# Fitting a nanobody to the kinase RsbW

The surface this nanobody covers on RsbW, a serine/threonine-protein kinase from *Nesterenkonia*, spans helices, neighbouring strands and connecting loops. All structures and binding outcomes here are predicted by computation, and none is measured.

Target sequence: MTADGGSRVTLTGAAELDFVDRVLAALDELFEAAGDLTEEDRTFFSLAVSEIITNIVTHSTCVGDAGVTVTADLTVDDGALSARFQDDAVPVTIDLRGAALPEELAESGRGLAIAKMALDQLSHEVNNGHIWTLVRRRR

Starting binder: QLQLVESGGGLVQAGGSMRLSCAASGFTYSDIMGWHRQAPGKQRELVAKIYGSFILYDDSVKGRFTISRDNTKNTVYLQMNSLKVEDTAVYYCAADLGRLLSGPEYWGQGTQVTVSS

Folding the sequences together gives this model.
């Protein structure tokens, strides 16, 4: 952890469900280190992170390529809680039109709504994989 | 089909109150509903949004504005109290189905709120 006005953790692992647990555990450590977060901020940010990282690992598995790697950068500073997830999965446009979309749409409809309500910023871009950026201003 | 129509805007003196209504035909409790505003020469900004029991306010209106939703009437309200000249803007009702990463997918035509000193 840095003393640069906040705490940061970086994790890298395979896009699997145990990586979700590792991310959430690391996030809990950051919360404890900060020590001054409200219960609301901890709860809502954890929910948003859980929804997004679960979507990433589930989506990557449905693409059909083995060996997708995810890097998670988690930050807690005086003003904000932040997460950045970067993966190396094959972009969605190649082969997802038939098999994965109905189920992911149904689940992401609720999970994505929760994340959008919990976050001040939620964005996604495609750049040799996917980059997700999550920011919640502290309240 | 899916339609958002705002009403209730107008002229009000600073310190006064006003309630905006949004008829949200075709939307359900599973949709994120919200209010945004755009002052002259400025970007459109979030005012408040509601999803089930979850509510988020922009810091500039917290404590003065209240968003609420009546699912039996398919109507979203914005109660605005202690109005300031800075609240002058066109107010838009917006709906987000929660299925895309992008912002709200549906927008009303807007209703003008003018706060005079």
């Amino acid at each position: 952890m840095t003393a640069d006005g906040g705490s940061r953790v970086t994790l890298t692992g395979a896009a699997e469900l145990d990586f979700v647990d590792r991310v959430l555990a690391a996030l809990d450590e950051l919360f404890e280190a900060a020590g001054d977060l409200t219960e609301e901020d901890r709860t809502f940010f954890s929910l948003a992170v859980s929804e997004i990282i679960t979507n990433i690992v589930t989506h990557s598995t449905c693409v059909g390529d083995a060996g997708v790697t995810v890097t998670a950068d988690l930050t807690v500073d005086d003003g904000a809680l932040s997460a950045r997830f970067q993966d190396d999965a094959v972009p969605v446009t190649i082969d997802l039109r038939g098999a994965a979309l109905p189920e992911e749409l149904a689940e992401s409809g609720r999970g994505l709504a929760i994340a959008k309500m919990a976050l001040d910023q939620l964005s996604h871009e495609v750049n040799n994989g996917h980059i997700w950026t999550l920011v919640r201003r502290r309240r | 089909q899916l339609q958002l129509v705002e009403s209730g805007g107008g002229l009000v003196q600073a310190g006064g109150s006003m309630r905006l209504s949004c008829a949200a035909s075709g939307f359900t409790y599973s949709d994120i509903m919200g209010w945004h505003r755009q002052a002259p020469g400025k970007q459109r900004e979030l005012v408040a949004k509601i999803y089930g029991s979850f509510i988020l306010y922009d810091d500039s209106v917290k404590g003065r504005f209240t968003i609420s939703r009546d699912n039996t009437k398919n109507t979203v309200y914005l109660q605005m109290n202690s109005l300031k000249v800075e609240d002058t803007a066109v107010y838009y009702c917006a709906a987000d189905l929660g299925r895309l990463l992008s912002g709200p997918e549906y927008w009303g035509q807007g209703t003008q709120v003018t706060v005079s000193s």

Numbering is sequential along each chain, not by an antibody scheme. Residues are the binder's unless marked as the target's.

## L100D

Problem: L100, in CDR3, makes a backbone hydrogen bond to target K116. Is the L100D mutant predicted to bind more tightly than the starting design?

Solution: Yes, more tightly, and it becomes the running best. D100 keeps the same bond, so the contacts do not explain the gain.

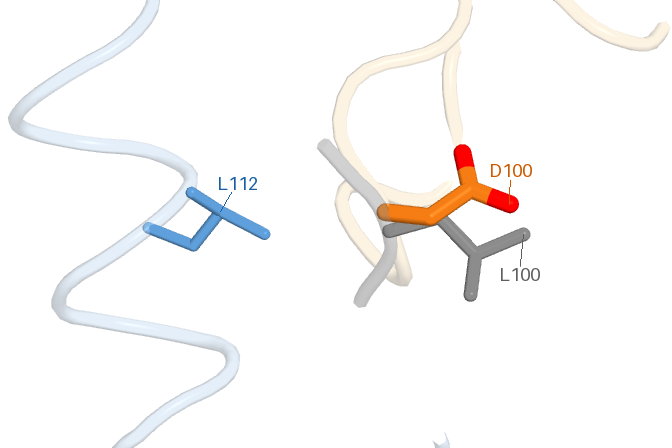
L100D near target L112, with the old side chain gray, the new one orange and the target blue. Here and below, any dashes link polar atoms that lie close in one sampled model; a bond that most other predictions lack is treated as absent in the text.

## L101P

Problem: L101, in CDR3, rests against target strand residues L122, S123, H124 and W132. What happens to predicted binding with L101P?

Solution: It probably deteriorates, so L101 stays. No reliable pose emerges. Proline may both restrict the loop and lack leucine's reach.

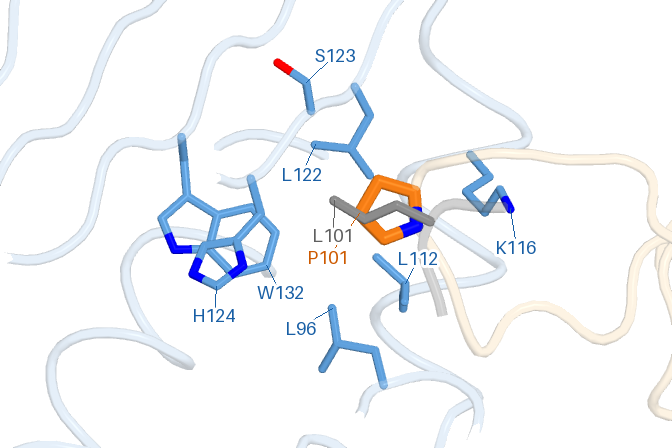
L101P with target L122, S123, H124 and W132.

## L56D

Problem: L56, in CDR2, only grazes target M117 and R139. Would the L56D mutant be expected to bind less well than the running best?

Solution: No, it is predicted to bind better, and the swap is kept. D56 forms salt bridges with target R136 and R139. These apparently outweigh the nearby negative charge of target E40 and the loss of D59's bridge to target R137.

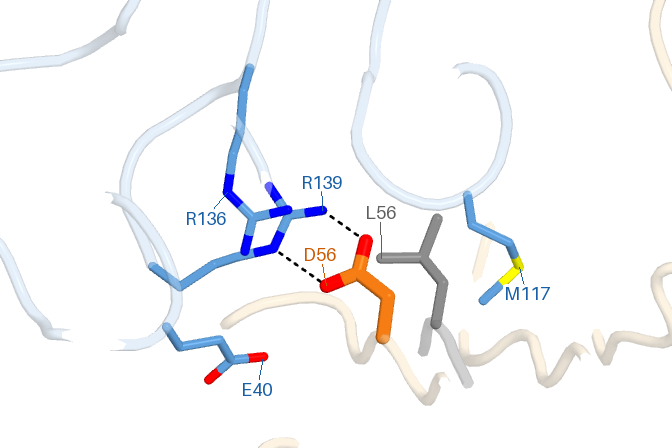
L56D with target E40, M117, R136 and R139.

## I32P, D100L and L101R

Problem: I32, in CDR1, touches target A113 and M117, D100 bonds to target K116, and L101 lies against the target's strands. Should we expect I32P, D100L and L101R to leave binding intact, or change it?

Solution: Expect a large change for the worse, with no convincing pose. Undoing L100D, putting proline in CDR1 and charging a hydrophobic contact could each contribute.

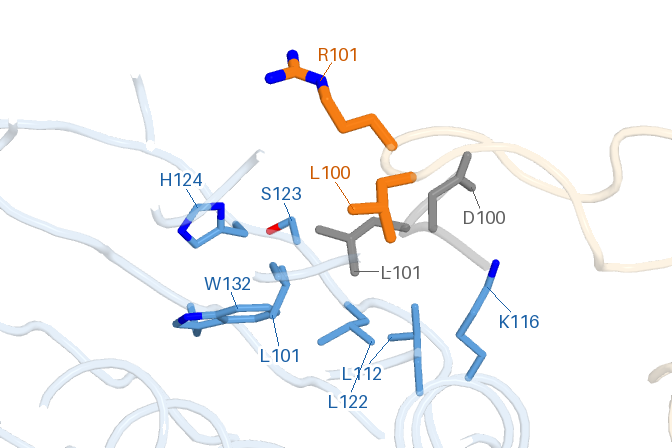
L101R and D100L laid onto the earlier pose, near target K116, L122, H124 and W132.

## F54Y

Problem: F54, in CDR2, contacts target helix residues F44 and L47. Is the F54Y mutant predicted to bind more tightly than the running best?

Solution: No, about as tightly, and the swap is not adopted here. Tyrosine keeps target F44 and trades target L47 for I114, seemingly an even exchange.

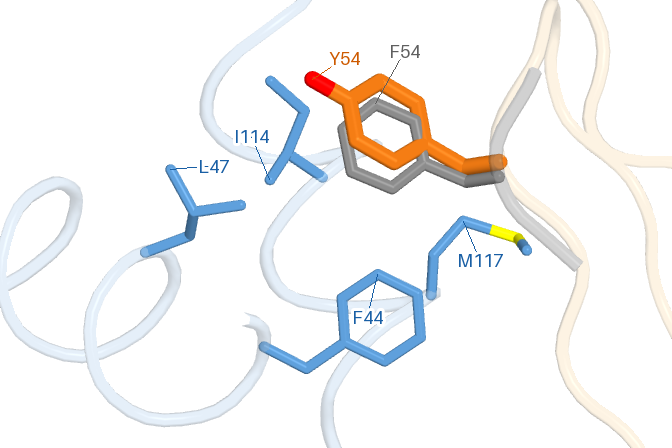
F54Y with target F44, L47, I114 and M117.

## F54D, I55F and D56I

Problem: In CDR2, F54 meets target F44 and L47, I55 skims target E40, F44 and M117, and D56 pairs with target R136 and R139. What happens to modelled binding with F54D, I55F and D56I?

Solution: It probably deteriorates sharply, and no dependable pose is found. The chemistry looks inverted, with an acid where the target is hydrophobic and a hydrocarbon where it is charged, though no swap is isolated.

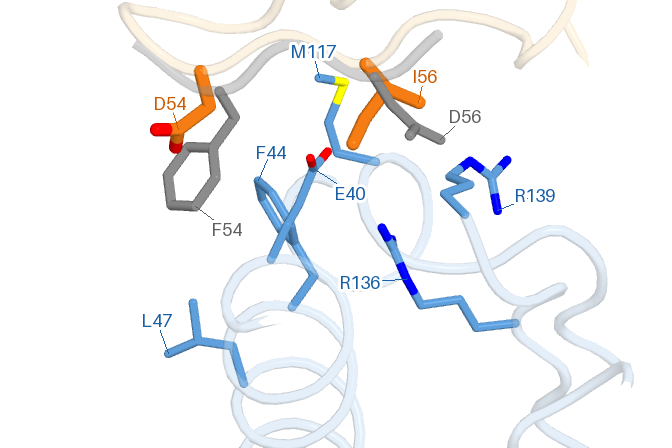
D56I and F54D with target F44, L47, R136 and R139.

## F54Y, G98A and G103I

Problem: F54 touches target F44 and L47. In CDR3, G98 brushes target L112 and K116, while G103 has no lasting contact. Would a mutant with F54Y, G98A and G103I be expected to bind less well than the running best?

Solution: No, it is predicted to bind far better, and all three swaps carry forward. Y54 meets target F44 and M117, A98 sits against target L112 and A113, and I103 covers target K116, L119, D120 and Q121. K49 also gains a hydrogen bond to the backbone of target L119. Since F54Y alone changes little, the glycine replacements likely help, adding nonpolar contact and perhaps stiffening the loop.

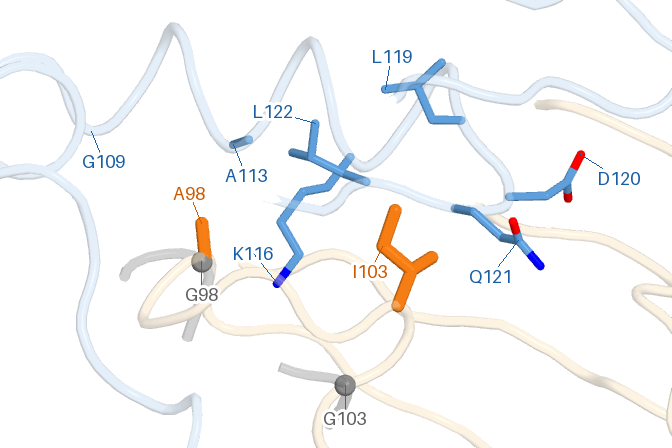
G98A and G103I with target A113, K116, L119, D120 and Q121.

## L101Y

Problem: The binder's L101 now touches the target's L101, L122, S123, H124 and W132. Should we expect L101Y to leave binding intact, or change it?

Solution: Expect it to become much worse. Tyrosine contacts only target L112 and W132, and E105 loses its salt bridge to target K116. The ring may fit poorly where leucine sits, displacing CDR3.

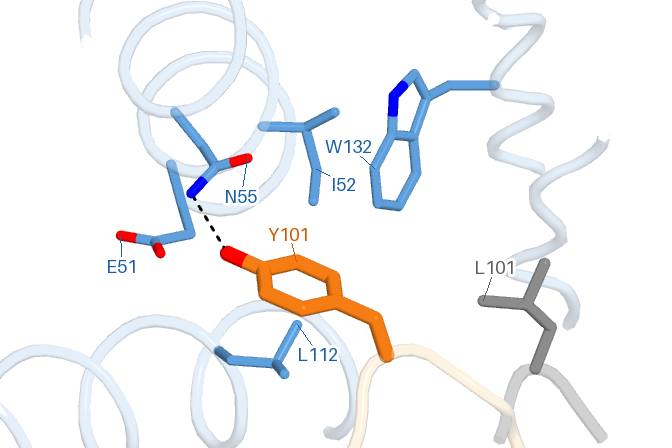
L101Y with target L112 and W132, the old binder laid onto the new pose.

## K49S, D96E and A98L

Problem: K49, in CDR2, hydrogen-bonds to the target backbone at K116, M117 and L119. In CDR3, D96 pairs with target K116, and A98 meets target L112 and A113. What happens to predicted binding with K49S, D96E and A98L?

Solution: It probably falls steeply, leaving no trustworthy pose. Serine may be too short for lysine's bonds, and the two larger residues may crowd the target helix, but their effects cannot be separated.

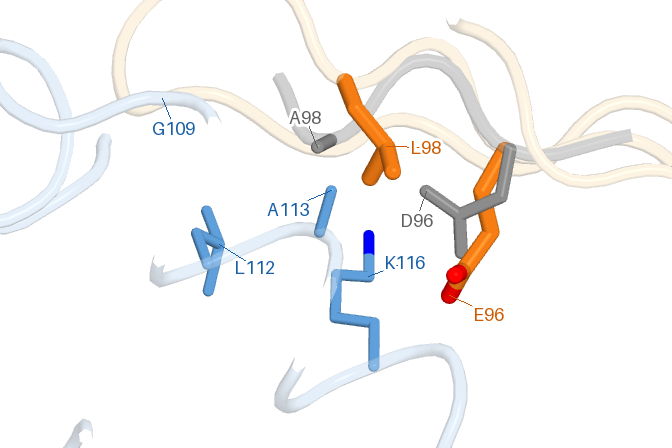
A98L and D96E laid onto the earlier pose, near target L112, A113 and K116.

## L101E

Problem: L101 nestles against the target's strands around L122 and W132. Would the L101E mutant be expected to bind less well than the running best?

Solution: Yes, far less well, and its placement is uncertain. Burying a carboxylate against this largely nonpolar patch would presumably strip away its water with little compensation.

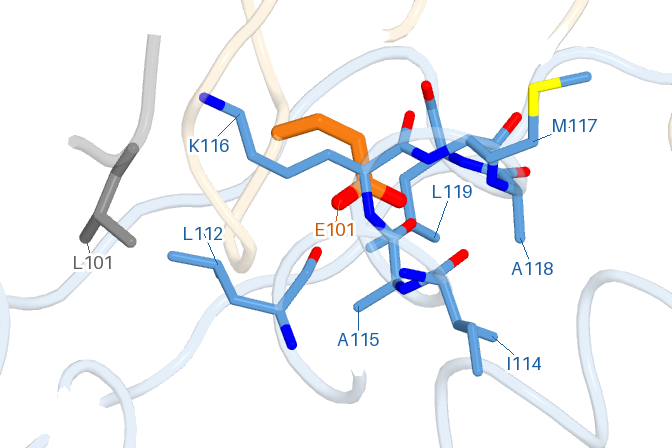
L101E laid onto the earlier pose, near target L112, K116 and L119.

## I103L

Problem: I103 lies across target K116, L119, D120 and Q121. Should we expect I103L to leave binding intact, or change it?

Solution: Expect a change for the worse. Leucine holds no steady contact, and the contacts of A98 with target L112 and E105 with target K116 disappear. The two side chains are isomers, so isoleucine's branching near the backbone probably matters to the fit.

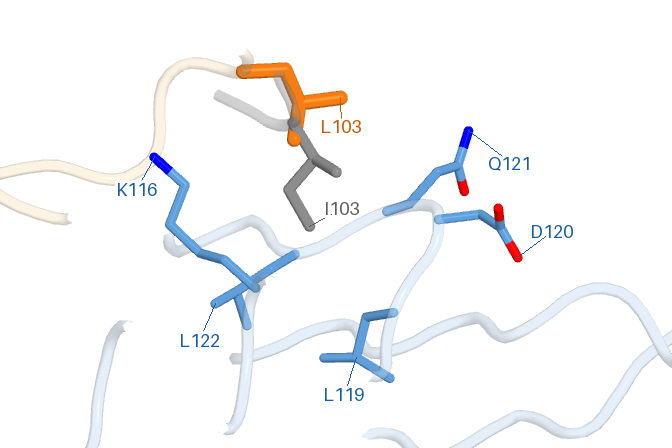
I103L with target K116, L119, D120 and Q121.

## Y54F, D56N and R99G

Problem: Y54 touches target F44 and M117, D56 bridges to target R136 and R139, and R99, in CDR3, grazes target A99 and L101. Is a mutant with Y54F, D56N and R99G predicted to bind more tightly than the running best?

Solution: No, far less tightly. F54 keeps hydrophobic contacts and G99 makes only glancing ones. N56 bonds to the backbone of target M117 but forms no salt bridges, and K49 loses its bonds to target M117 and L119. The missing negative charge is a plausible cause, though not tested alone.

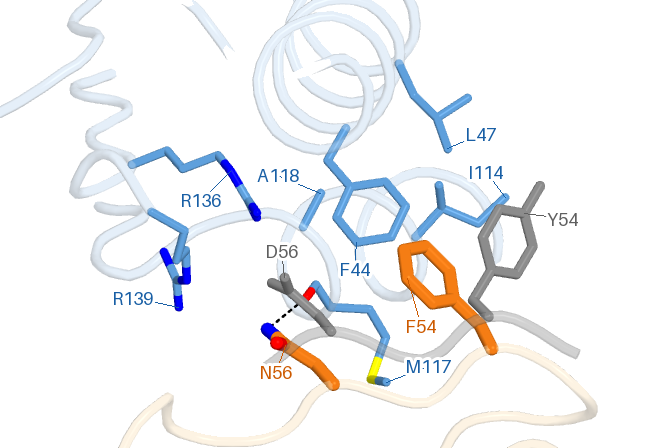
Y54F and D56N with target F44, M117, R136 and R139.

## D58Q

Problem: D58, in CDR2, forms a salt bridge with target R137. What happens to computed binding with D58Q?

Solution: It probably stays level, and D58 is retained. Q58 and L46 now touch target R139, and K62 pairs with target E40, perhaps offsetting the lost bridge.

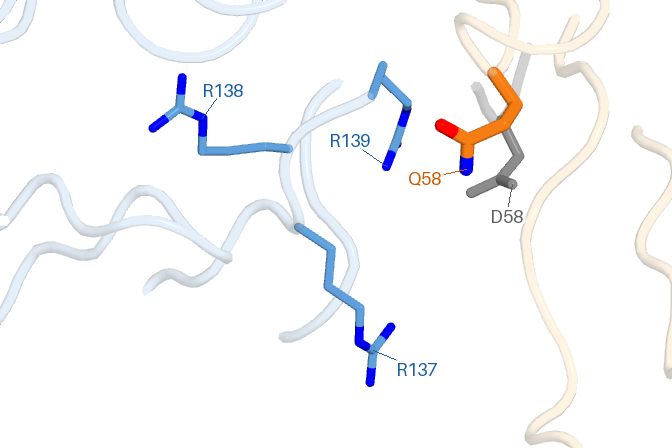
D58Q with target R137, R138 and R139.

## K49W, Y51R and I103V

Problem: K49 bonds to the target backbone, its CDR2 neighbour Y51 leans on target A113 and M117, and I103 covers target K116 and L119 through Q121. Would a mutant with K49W, Y51R and I103V be expected to bind less well than the running best?

Solution: Yes, much less well, without a credible pose. Lost hydrogen bonds, a charge facing nonpolar residues and valine's shorter reach are all possible causes.

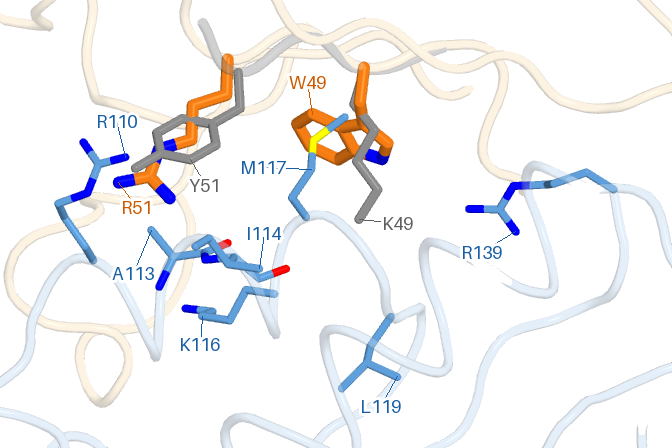
K49W and Y51R laid onto the earlier pose, near target A113, K116, M117 and L119.

## R99E, L101A and E105P

Problem: In CDR3, R99 skims a target loop, L101 rests on the target's strands, and E105 pairs with target K116. Should we expect R99E, L101A and E105P to leave binding intact, or change it?

Solution: Expect a large loss. E99 and P105 make no stable contact, A101 reaches only target L112, and S102 loses its backbone bond to target K116. Giving up both strand packing and polar contacts probably loosens CDR3.

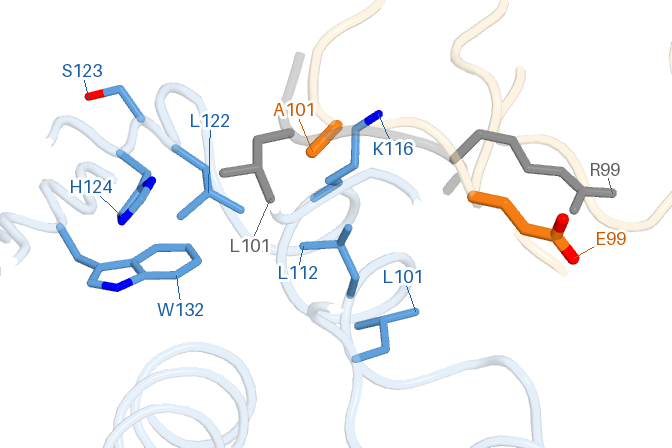
L101A and R99E with target L101, L112, L122 and W132.

## I32V, Y51F and L97K

Problem: I32 and Y51 both touch target A113 and M117, with I32 also reaching target K116. L97, in CDR3, has no steady target partner. Is a mutant with I32V, Y51F and L97K predicted to bind more tightly than the running best?

Solution: No, far less tightly, and no clear pose emerges. Trimming the helix contacts or adding charge to CDR3 might be responsible, but the contacts cannot say which.

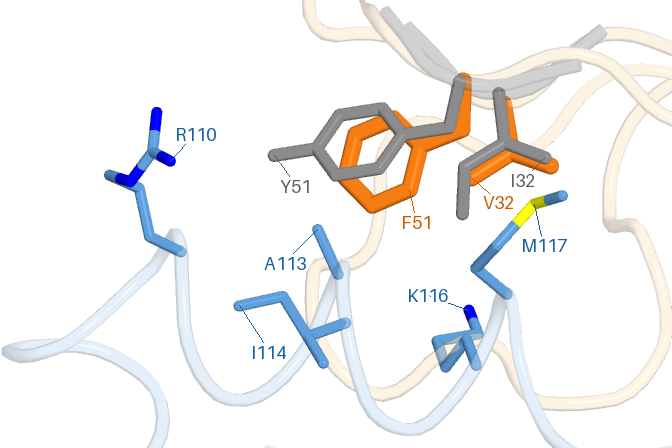
Y51F and I32V laid onto the earlier pose, near target A113, K116 and M117.

## What the target wants

The overall best design carries F54Y, L56D, G98A, L100D and G103I, and is predicted to bind far better than the start, with a confidently modelled interface.

Final binder: QLQLVESGGGLVQAGGSMRLSCAASGFTYSDIMGWHRQAPGKQRELVAKIYGSYIDYDDSVKGRFTISRDNTKNTVYLQMNSLKVEDTAVYYCAADLARDLSIPEYWGQGTQVTVSS

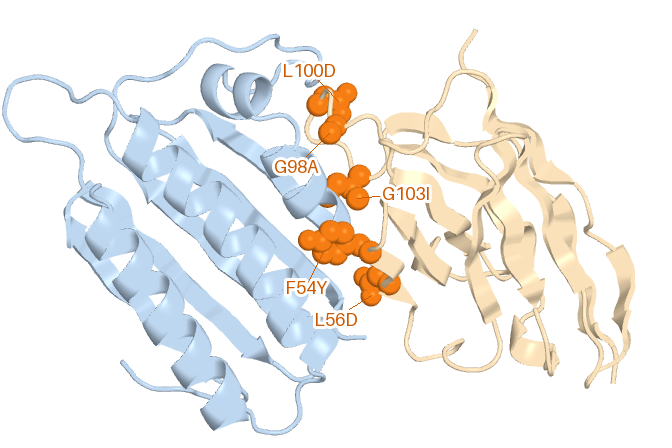
The final complex, with the target pale blue, the binder pale orange and the changed side chains as orange spheres.

The predictions favor closely fitting nonpolar side chains in CDR3: leucine at 101 against target L122, H124 and W132, isoleucine at 103, and probably a small alanine at 98. They also favor aspartate over leucine at 100. Target K116 is the polar hub, engaged by the acids D96 and E105 and the backbones of D100 and S102, while K49 bonds to its backbone.

Elsewhere, the predictions favor aspartate at 56 facing target R136 and R139, and either phenylalanine or tyrosine at 54 beside target F44. The acid at 58 appears replaceable. I32 and Y51 cover target A113 and M117, though neither is tested alone. The swaps to avoid are proline, tyrosine or glutamate at 101, leucine at 103 and, on the evidence of combined swaps, those that remove K49 or D56.